A leucine near the end of a helix in the target, a polyketide dehydratase, stood out at this site: a 67-residue minibinder met both its side chain and its backbone. All structures and binding effects here were computed, and would need experiments to confirm them.

Target sequence: MFLRSMFAVSAEMGALSGHLPERGLIPGVILPGSHTMQAFAQSGVLLYQLSSAPLADDEATLVGTVKSRFLAPVVPGDQVVLDVRADRHSGRTFAFSAGVTVAGRPVAAFRGAMSRVRLDPAGARPW

Starting binder, the first baseline: SPEAFRRVLAIAEINVERARRRGNESALRILEQAREGLLNPRPDGPRVEIRPDGTVDIRVIEVRPQN

Here is the predicted structure of the unmutated complex.
């Protein structure tokens, strides 16, 4: 079950705990908040790539941890603003976080970490 | 700095093309906001900031869908 996948799975693992491989599940994702967590995880992957040299063909990012704190309800149709920042970039690891607001009002906070990893030469590179 | 901006924009363009070629809609949605925030920053829209050490912060806007 891995692998198409390390990029897509990493971003989705960070955003969708209920759909992650069992050993990579991230507890605490709240439906219907899963879309926002997907956006956070995808933003973190992107932020890392924009802050680093581009990934080599045999490299991927793996999101290992996402923690969330929900501060206020979010209803369908709300415009959700995620301000995502790089907290630490050291070696092959990258920590990132986001404050989340609706109309300026804090509704959530996220923290996550990822690593740059090297794939088997025959591995997939979905991103 | 102009050099950092060009570097970040070039990386964003590469990743937009990869996401489009692979049909990765969720990544593409975020990547297009990064590109827009670099090219047309607005106070209430997507935004990209490049720190002096070259690391990048981003503002992303999502509409919460009905589940």
């Amino acid at each position: 079950m891995f692998l198409r996948s390390m990029f897509a799975v990493s971003a989705e693992m960070g955003a969708l705990s209920g759909h992650l491989p069992e050993r990579g599940l991230i507890p605490g994702v709240i439906l219907p908040g899963s879309h926002t967590m997907q956006a956070f995880a995808q933003s973190g992957v992107l932020l890392y790539q924009l802050s680093s040299a581009p990934l080599a063909d045999d490299e991927a990012t793996l999101v290992g941890t996402v923690k969330s704190r929900f501060l206020a309800p979010v209803v369908p149709g709300d415009q959700v603003v995620l301000d995502v920042r790089a907290d630490r970039h050291s070696g092959r690891t990258f920590a990132f976080s986001a404050g989340v607001t609706v109309a300026g009002r804090p509704v959530a906070a996220f923290r996550g970490a990822m690593s740059r990893v090297r794939l088997d030469p025959a591995g997939a590179r979905p991103w | 700095s102009p050099e950092a901006f060009r570097r970040v924009l070039a990386i964003a363009e590469i990743n937009v093309e990869r996401a489009r070629r692979r049909g990765n809609e969720s990544a593409l949605r975020i990547l297009e906001q990064a590109r827009e925030g670099l090219l047309n920053p607005r106070p209430d829209g997507p935004r990209v900031e490049i720190r002096p050490d070259g690391t990048v912060d981003i503002r992303v806007i999502e509409v919460r869908p009905q589940n």

That leucine, target Leu50, lay against the binder's first helix. The second helix covered target Ala39, Gln42 and Leu46, while the second strand paired with the target backbone from Gly77 to Val84.

In round 1, the predicted interface after R22Q+G54W was far less stable, and no reliable pose emerged. Binder Arg22 had rested on target Trp127 and hydrogen-bonded to its backbone, while binder Gly54 had grazed target Leu50 and Ser51. Shortening the arginine or crowding the glycine's position could each have been responsible.

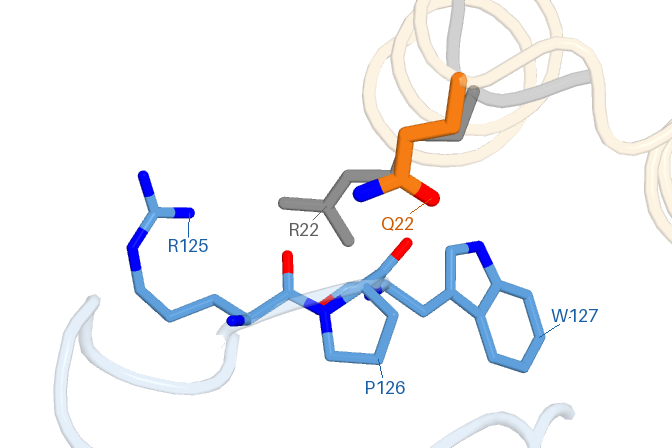
R22Q overlaid on the earlier pose near target Arg125, Pro126 and Trp127, with the old side chain gray, the new one orange and target residues blue. In every panel, a dashed line is a polar contact in that particular model; the text counts only contacts that most of the models share.

The annotation for round 2 was that A27S+D57Y+I58Y made predicted binding worse, with no dependable placement. Binder Ala27 had skimmed target Gln42, and binder Asp57 and Ile58 had held the strand against target Leu47 and Val84 to Ala86. Adjacent tyrosines may have been too bulky there.

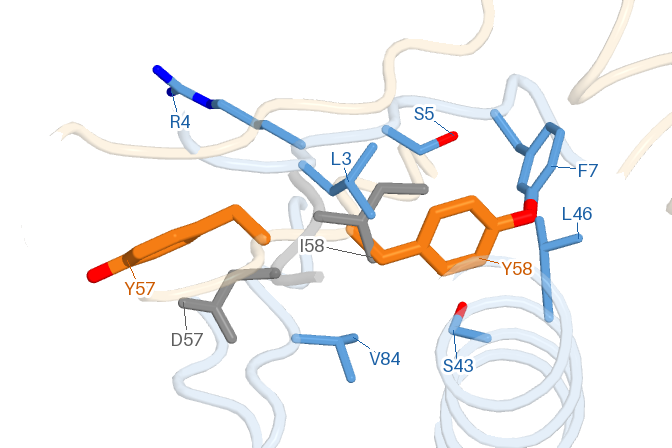
I58Y and D57Y with target residues including Ser43, Leu46 and Val84.

On the round 3 prediction, G54Y made binding far weaker. The binder could not be placed with confidence, and this substitution alone sufficed. The start of its second strand probably needed glycine's small size or backbone freedom, which would also fit the tryptophan result.

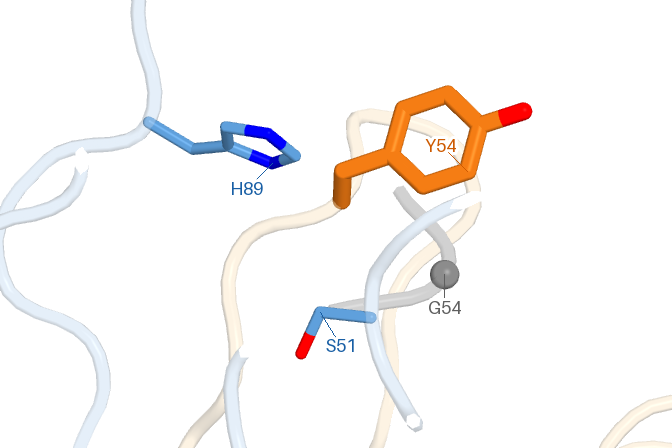
G54Y overlaid on the earlier pose near target Ser51 and His89.

When V60R was introduced in round 4, modelled binding weakened and the pose became uncertain. Binder Val60 had paired its backbone with target Leu82. A long, charged side chain may have been hard to accommodate where the strands met.

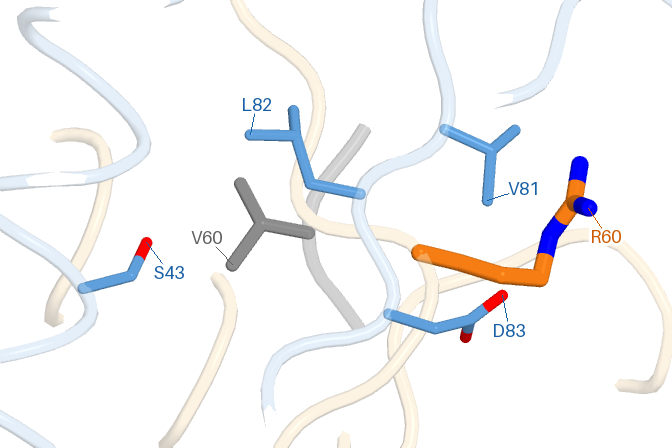
V60R overlaid on the earlier pose near target Ser43, Val81, Leu82 and Asp83.

Round 5, R7S+R47I, read as a downgrade to predicted binding and gave no trustworthy pose. Binder Arg7 had hydrogen-bonded to the backbone of target Leu50, a reach serine probably lacked. Binder Arg47 had no consistent target partner, but its replacement could also have contributed. The starting design remained the baseline.

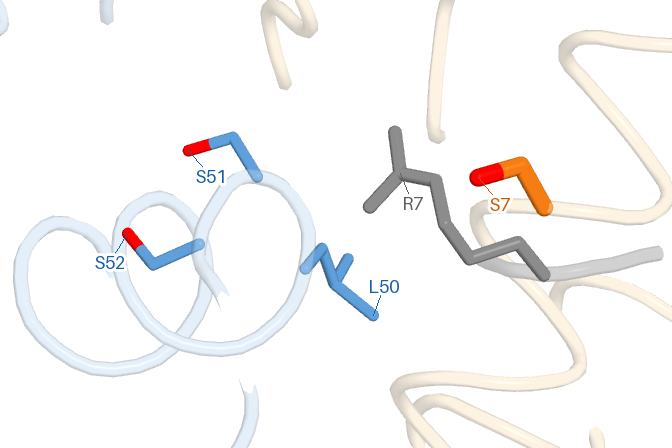
R7S with target Leu50, Ser51 and Ser52.

In round 6, A27F+D57A+R64I was expected to strengthen the complex, and it became the baseline. Binder Phe27 lay against target Gln42, Val45 and Leu46, covering a surface that alanine had hardly reached. Binder Ile64 kept the backbone bonds to target Gly77 and Asp78 and added packing against Asp78 and Val80. Binder Ala57 still touched target Arg85 but lost the hydrogen bond to Ala86, and binder Arg7, Arg51 and Val56 also lost hydrogen bonds. Added nonpolar contact plausibly outweighed these losses, although no substitution was isolated.

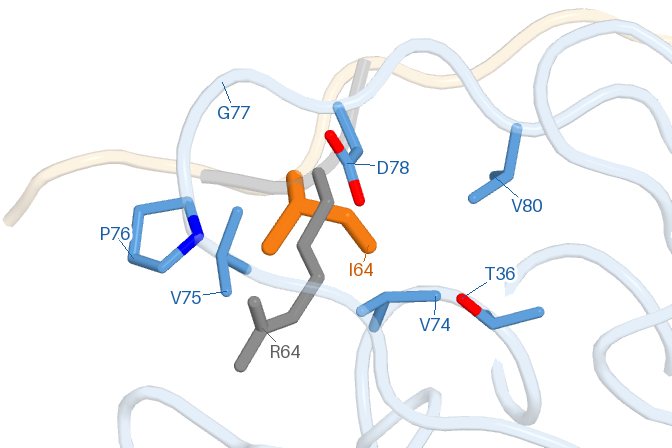
R64I with target Thr36, Val74 to Asp78, and Val80.

The modelled interface after I58F+E62K, in round 7, was less stable. Binder Phe58 kept its backbone bond to target Val84 but lost isoleucine's packing there. Binder Lys62 touched target His35 and Val80, whereas glutamate had rested on Ala39. Either the rigid ring or the charge reversal could have carried the cost.

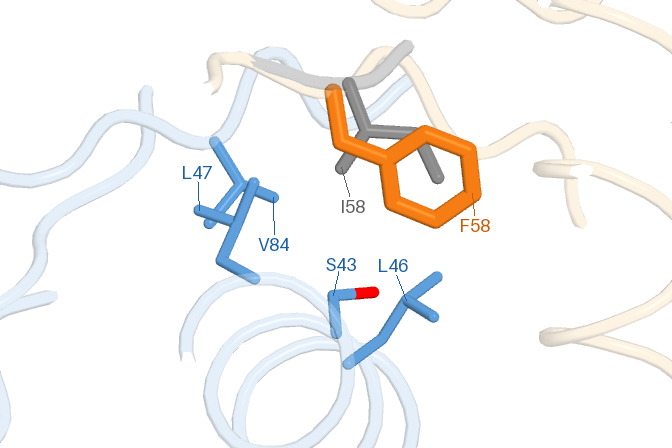
I58F with target Ser43, Leu46, Leu47 and Val84.

Round 8, A34S+I61D, was annotated as binding far worse in the prediction, without a credible pose. Binder Ala34 had touched target Leu46, and binder Ile61 had leaned on target Gln79. Both substitutions put polar groups at packing positions, where shedding water was probably costly.

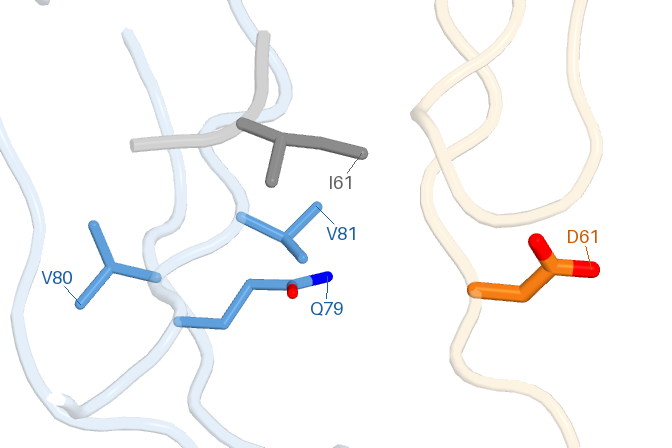
I61D overlaid on the earlier pose near target Gln79, Val80 and Val81.

As predicted in round 9, N24F+V60Y made binding weaker. Phe24, in a binder loop, newly reached target Phe7, and binder Tyr60 added packing against target Ala39 and Leu82. Meanwhile binder Phe27 lost target Val45, and binder Glu62 lost target Ala39. The rings may have displaced useful packing, but the contacts gave no clear explanation.

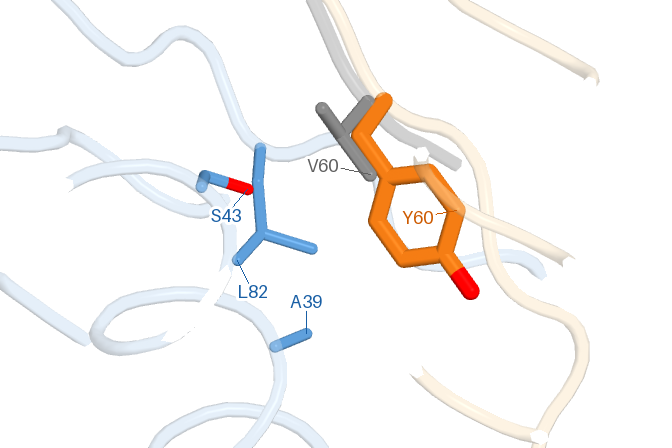
V60Y with target Ala39, Ser43 and Leu82.

With L31A introduced in round 10, computed binding fell sharply and no convincing pose remained. Binder Leu31, on the second helix, had sat against target Leu46. Trimming it to a methyl group probably left a gap in the hydrophobic interface, and may also have loosened the binder's own fold.

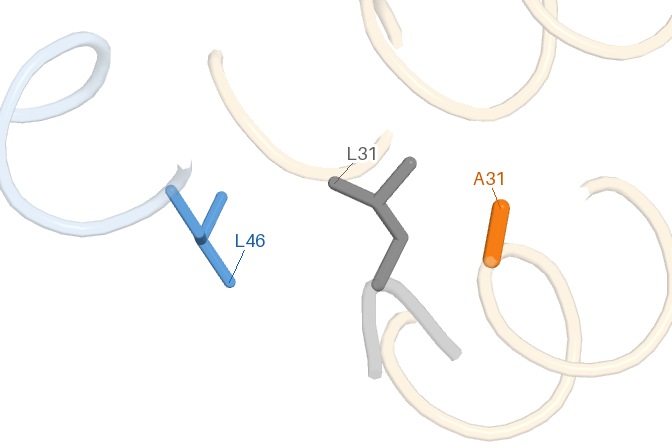
L31A overlaid on the earlier pose beside target Leu46.

Round 11, R18V+A19W+F27M, amounted to a predicted downgrade. Binder Val18 lost arginine's hydrogen bond to the backbone of target Leu55. Binder Met27 retained target Val45 but not Gln42 or Leu46. New hydrogen bonds, including one from binder Trp19 to target Gln49, apparently did not compensate.

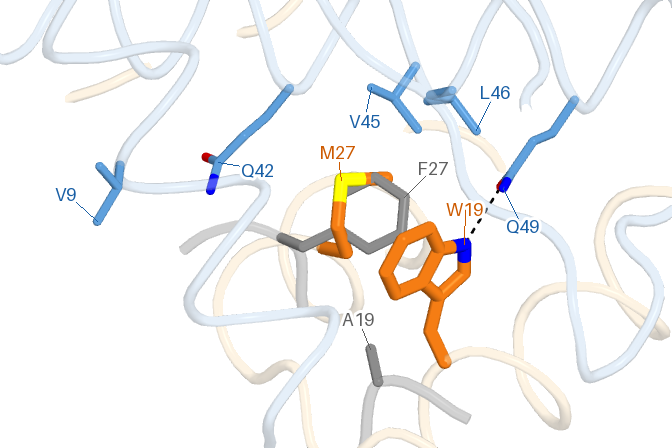
F27M and A19W with target Val9, Gln42, Val45, Leu46 and Gln49.

In round 12, I11Q+E62K+I64Y was expected to weaken the complex greatly. The pose moved, and binder Tyr64 left target Val74 to Pro76 for Leu31, His35 and Thr36, giving up the backbone bond to Asp78. Binder Gln11 placed a polar amide against target Leu50, and binder Lys62 lacked the contact with target Ala39. Disturbed strand pairing was one plausible cause among these.

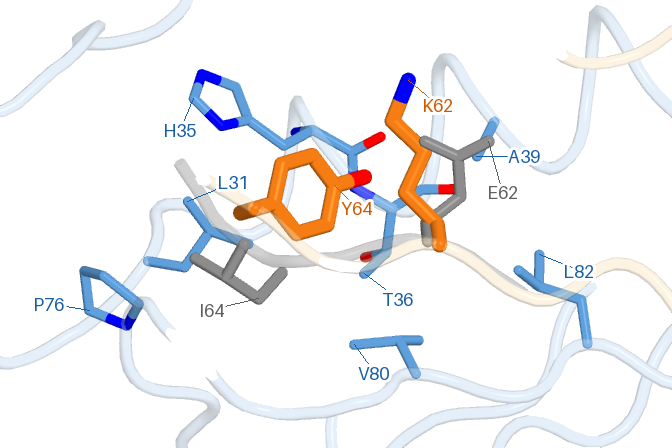
I64Y and E62K with target residues including Leu31, His35, Thr36 and Val80.

After I64A in round 13, the predicted interface was about as stable as before, and the baseline kept isoleucine. Binder Ala64 lost packing against target Val74, Val75 and Val80 but preserved the backbone bonds to Gly77 and Asp78. The backbone therefore seemed to matter more here than side-chain coverage.

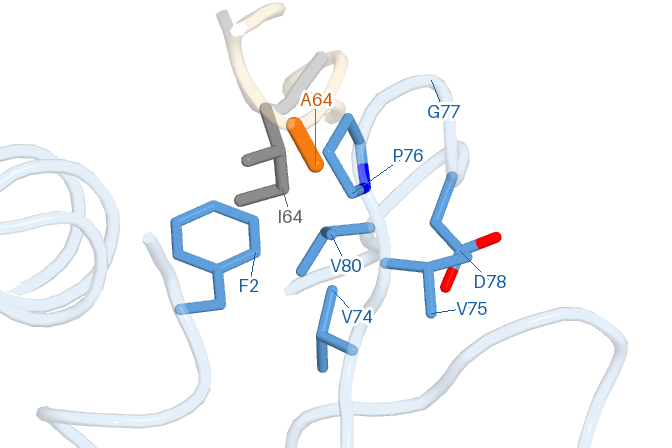
I64A with target Phe2, Val74 to Asp78, and Val80.

The round 14 annotation had A57D+R59T+V60I making little difference to predicted binding, and the set was not kept. Binder Asp57 gained a salt bridge to target Arg85 and a hydrogen bond to Ala86. Binder Thr59 offered target Asp83 a hydrogen bond in place of arginine's salt bridge, while binder Ile60 preserved the strand pairing. Gains and losses may have cancelled.

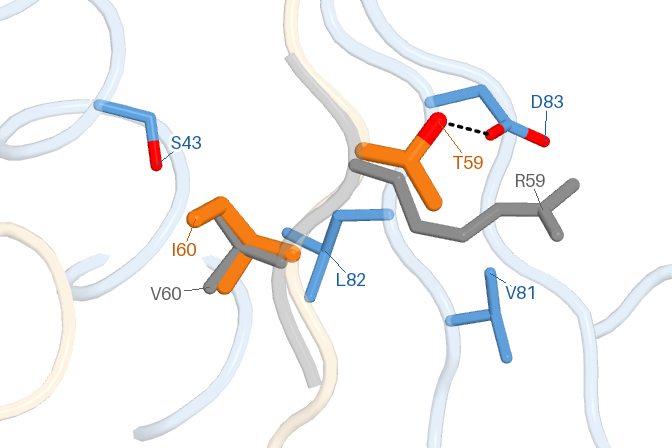
V60I and R59T with target Ser43, Val81, Leu82 and Asp83.

On the round 15 prediction, R18W left binding much the same, so the baseline stood. Binder Trp18 exchanged a hydrogen bond to the backbone of target Leu55 for packing against Met6. The first helix gained other contacts while binder Phe27 lost target Leu46, apparently an even trade.

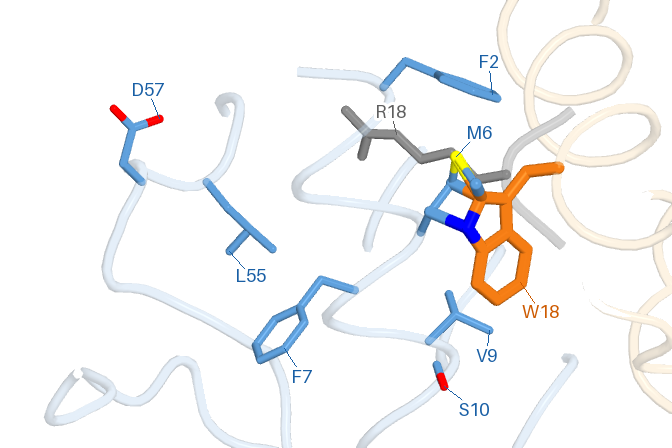
R18W with target residues including Phe2, Met6 and Leu55.

Once Q66R was introduced in round 16, modelled binding improved, and the substitution joined the baseline. Near the binder's tail, Arg66 kept glutamine's contact with target Pro76 and extended to Gly77. The pose shifted, giving binder Asn15 and Arg18 new hydrogen bonds to the target backbone, while binder Ser26 lost its bond to target Gln42. The benefit could have come from the longer side chain's reach or from this wider adjustment.

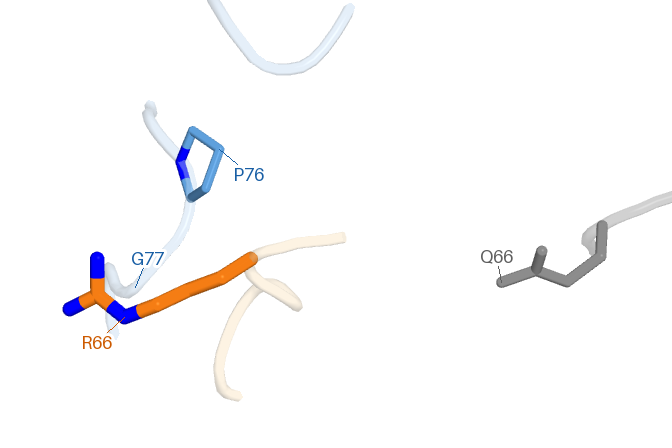
Q66R beside target Pro76 and Gly77, with the old binder overlaid on the new pose.

Round 17, F27S+R59I, counted as a downgrade in computed binding. Binder Phe27 had covered target Val45, Leu46 and Gln49, whereas serine found no lasting contact. Binder Ile59 touched target Asp83 but could not replace the salt bridge. Both the uncovered surface and the lost charge partner were plausible costs.

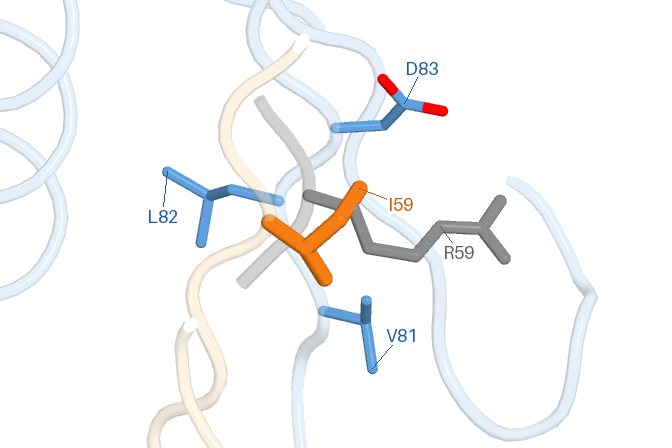
R59I with target Val81, Leu82 and Asp83.

In round 18, N15Y+F27T+A57Y was expected to weaken the complex. In an altered pose, binder Tyr15 reached target Pro54 and Leu55, and binder Tyr57 hydrogen-bonded to target Asp83. However, binder Thr27 made no persistent contact, and binder Arg18 lost its bonds to the target backbone. Removing the ring at binder position 27 had again accompanied a decline, though never as a lone substitution.

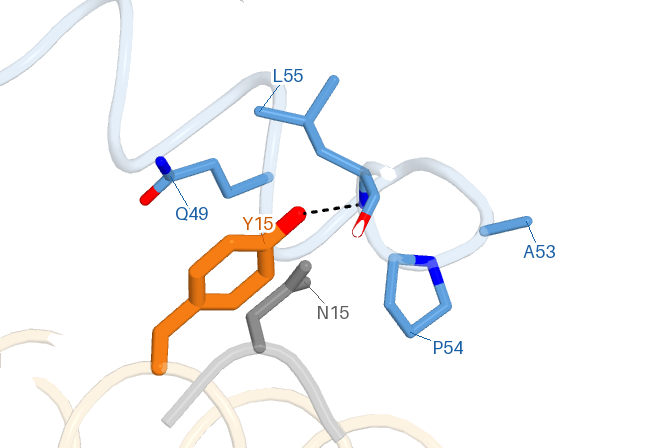
N15Y with target Gln49, Ala53, Pro54 and Leu55.

The predicted interface after A57D+I58M, in round 19, was far more stable, and both substitutions were kept. Binder Asp57 lay against target Arg85 and hydrogen-bonded to the backbone of Ala86, where alanine had made only glancing contacts nearby. Binder Met58 retained packing against target Leu46 and Leu47 and the backbone bond to Val84. The pose changed, bringing binder Arg7 and Val8 onto target Leu50. Flexible methionine may have let the strand and helix settle together. Since A57D had also appeared in a neutral combination, the gain could have depended on Met58 or on the changed surroundings.

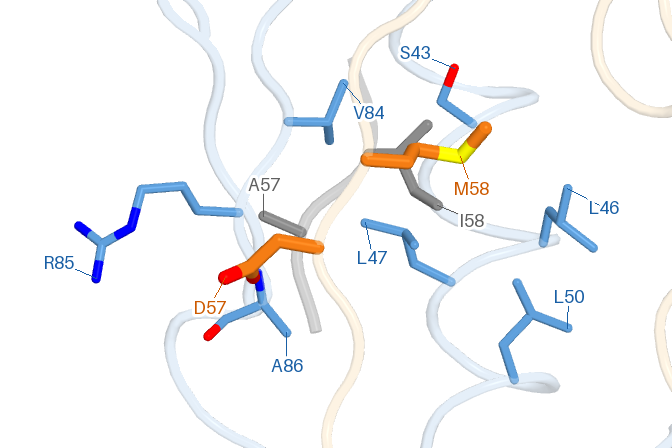
I58M and A57D with target residues including Leu46, Leu47, Val84, Arg85 and Ala86.

This variant was the best of the series and was predicted to bind far better than the start. It differed by A27F+I58M+R64I+Q66R, with binder position 57 back at its original aspartate.

Final binder: SPEAFRRVLAIAEINVERARRRGNESFLRILEQAREGLLNPRPDGPRVEIRPDGTVDMRVIEVIPRN

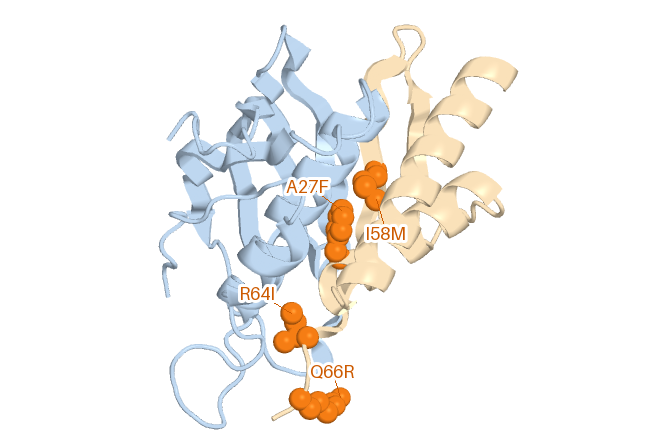
The whole final complex, with the target pale blue, the binder pale orange and side chains that differ from the start as orange spheres.

Overall, the predictions favored a binder that covered the target helix bearing Leu46, Leu47 and Leu50 with nonpolar side chains. Binder Leu31 had the clearest individual support, and the best design accompanied it with aromatic Phe27, flexible Met58 and aliphatic Val8, Ile11 and Val56. They also favored intact backbone pairing along target Gly77 to Val84, with a compact branched residue at binder position 60 and either isoleucine or alanine at 64. Around this core, the preferred binder had Asp57 beside target Arg85, Arg59 paired with target Asp83, Arg7 reaching the backbone of target Leu50, and Arg66 against target Pro76 and Gly77.

The predictions disfavored a large ring in place of binder Gly54, alanine at 31 and arginine at 60. Less certainly, because these came only in combinations, they disfavored rings at binder positions 58, 60 and 64, lysine at 62, and polar replacements at 11, 27, 34 and 61. Extra contacts alone did not ensure better predicted binding, and the favored designs kept both the hydrophobic cover and the strand pairing.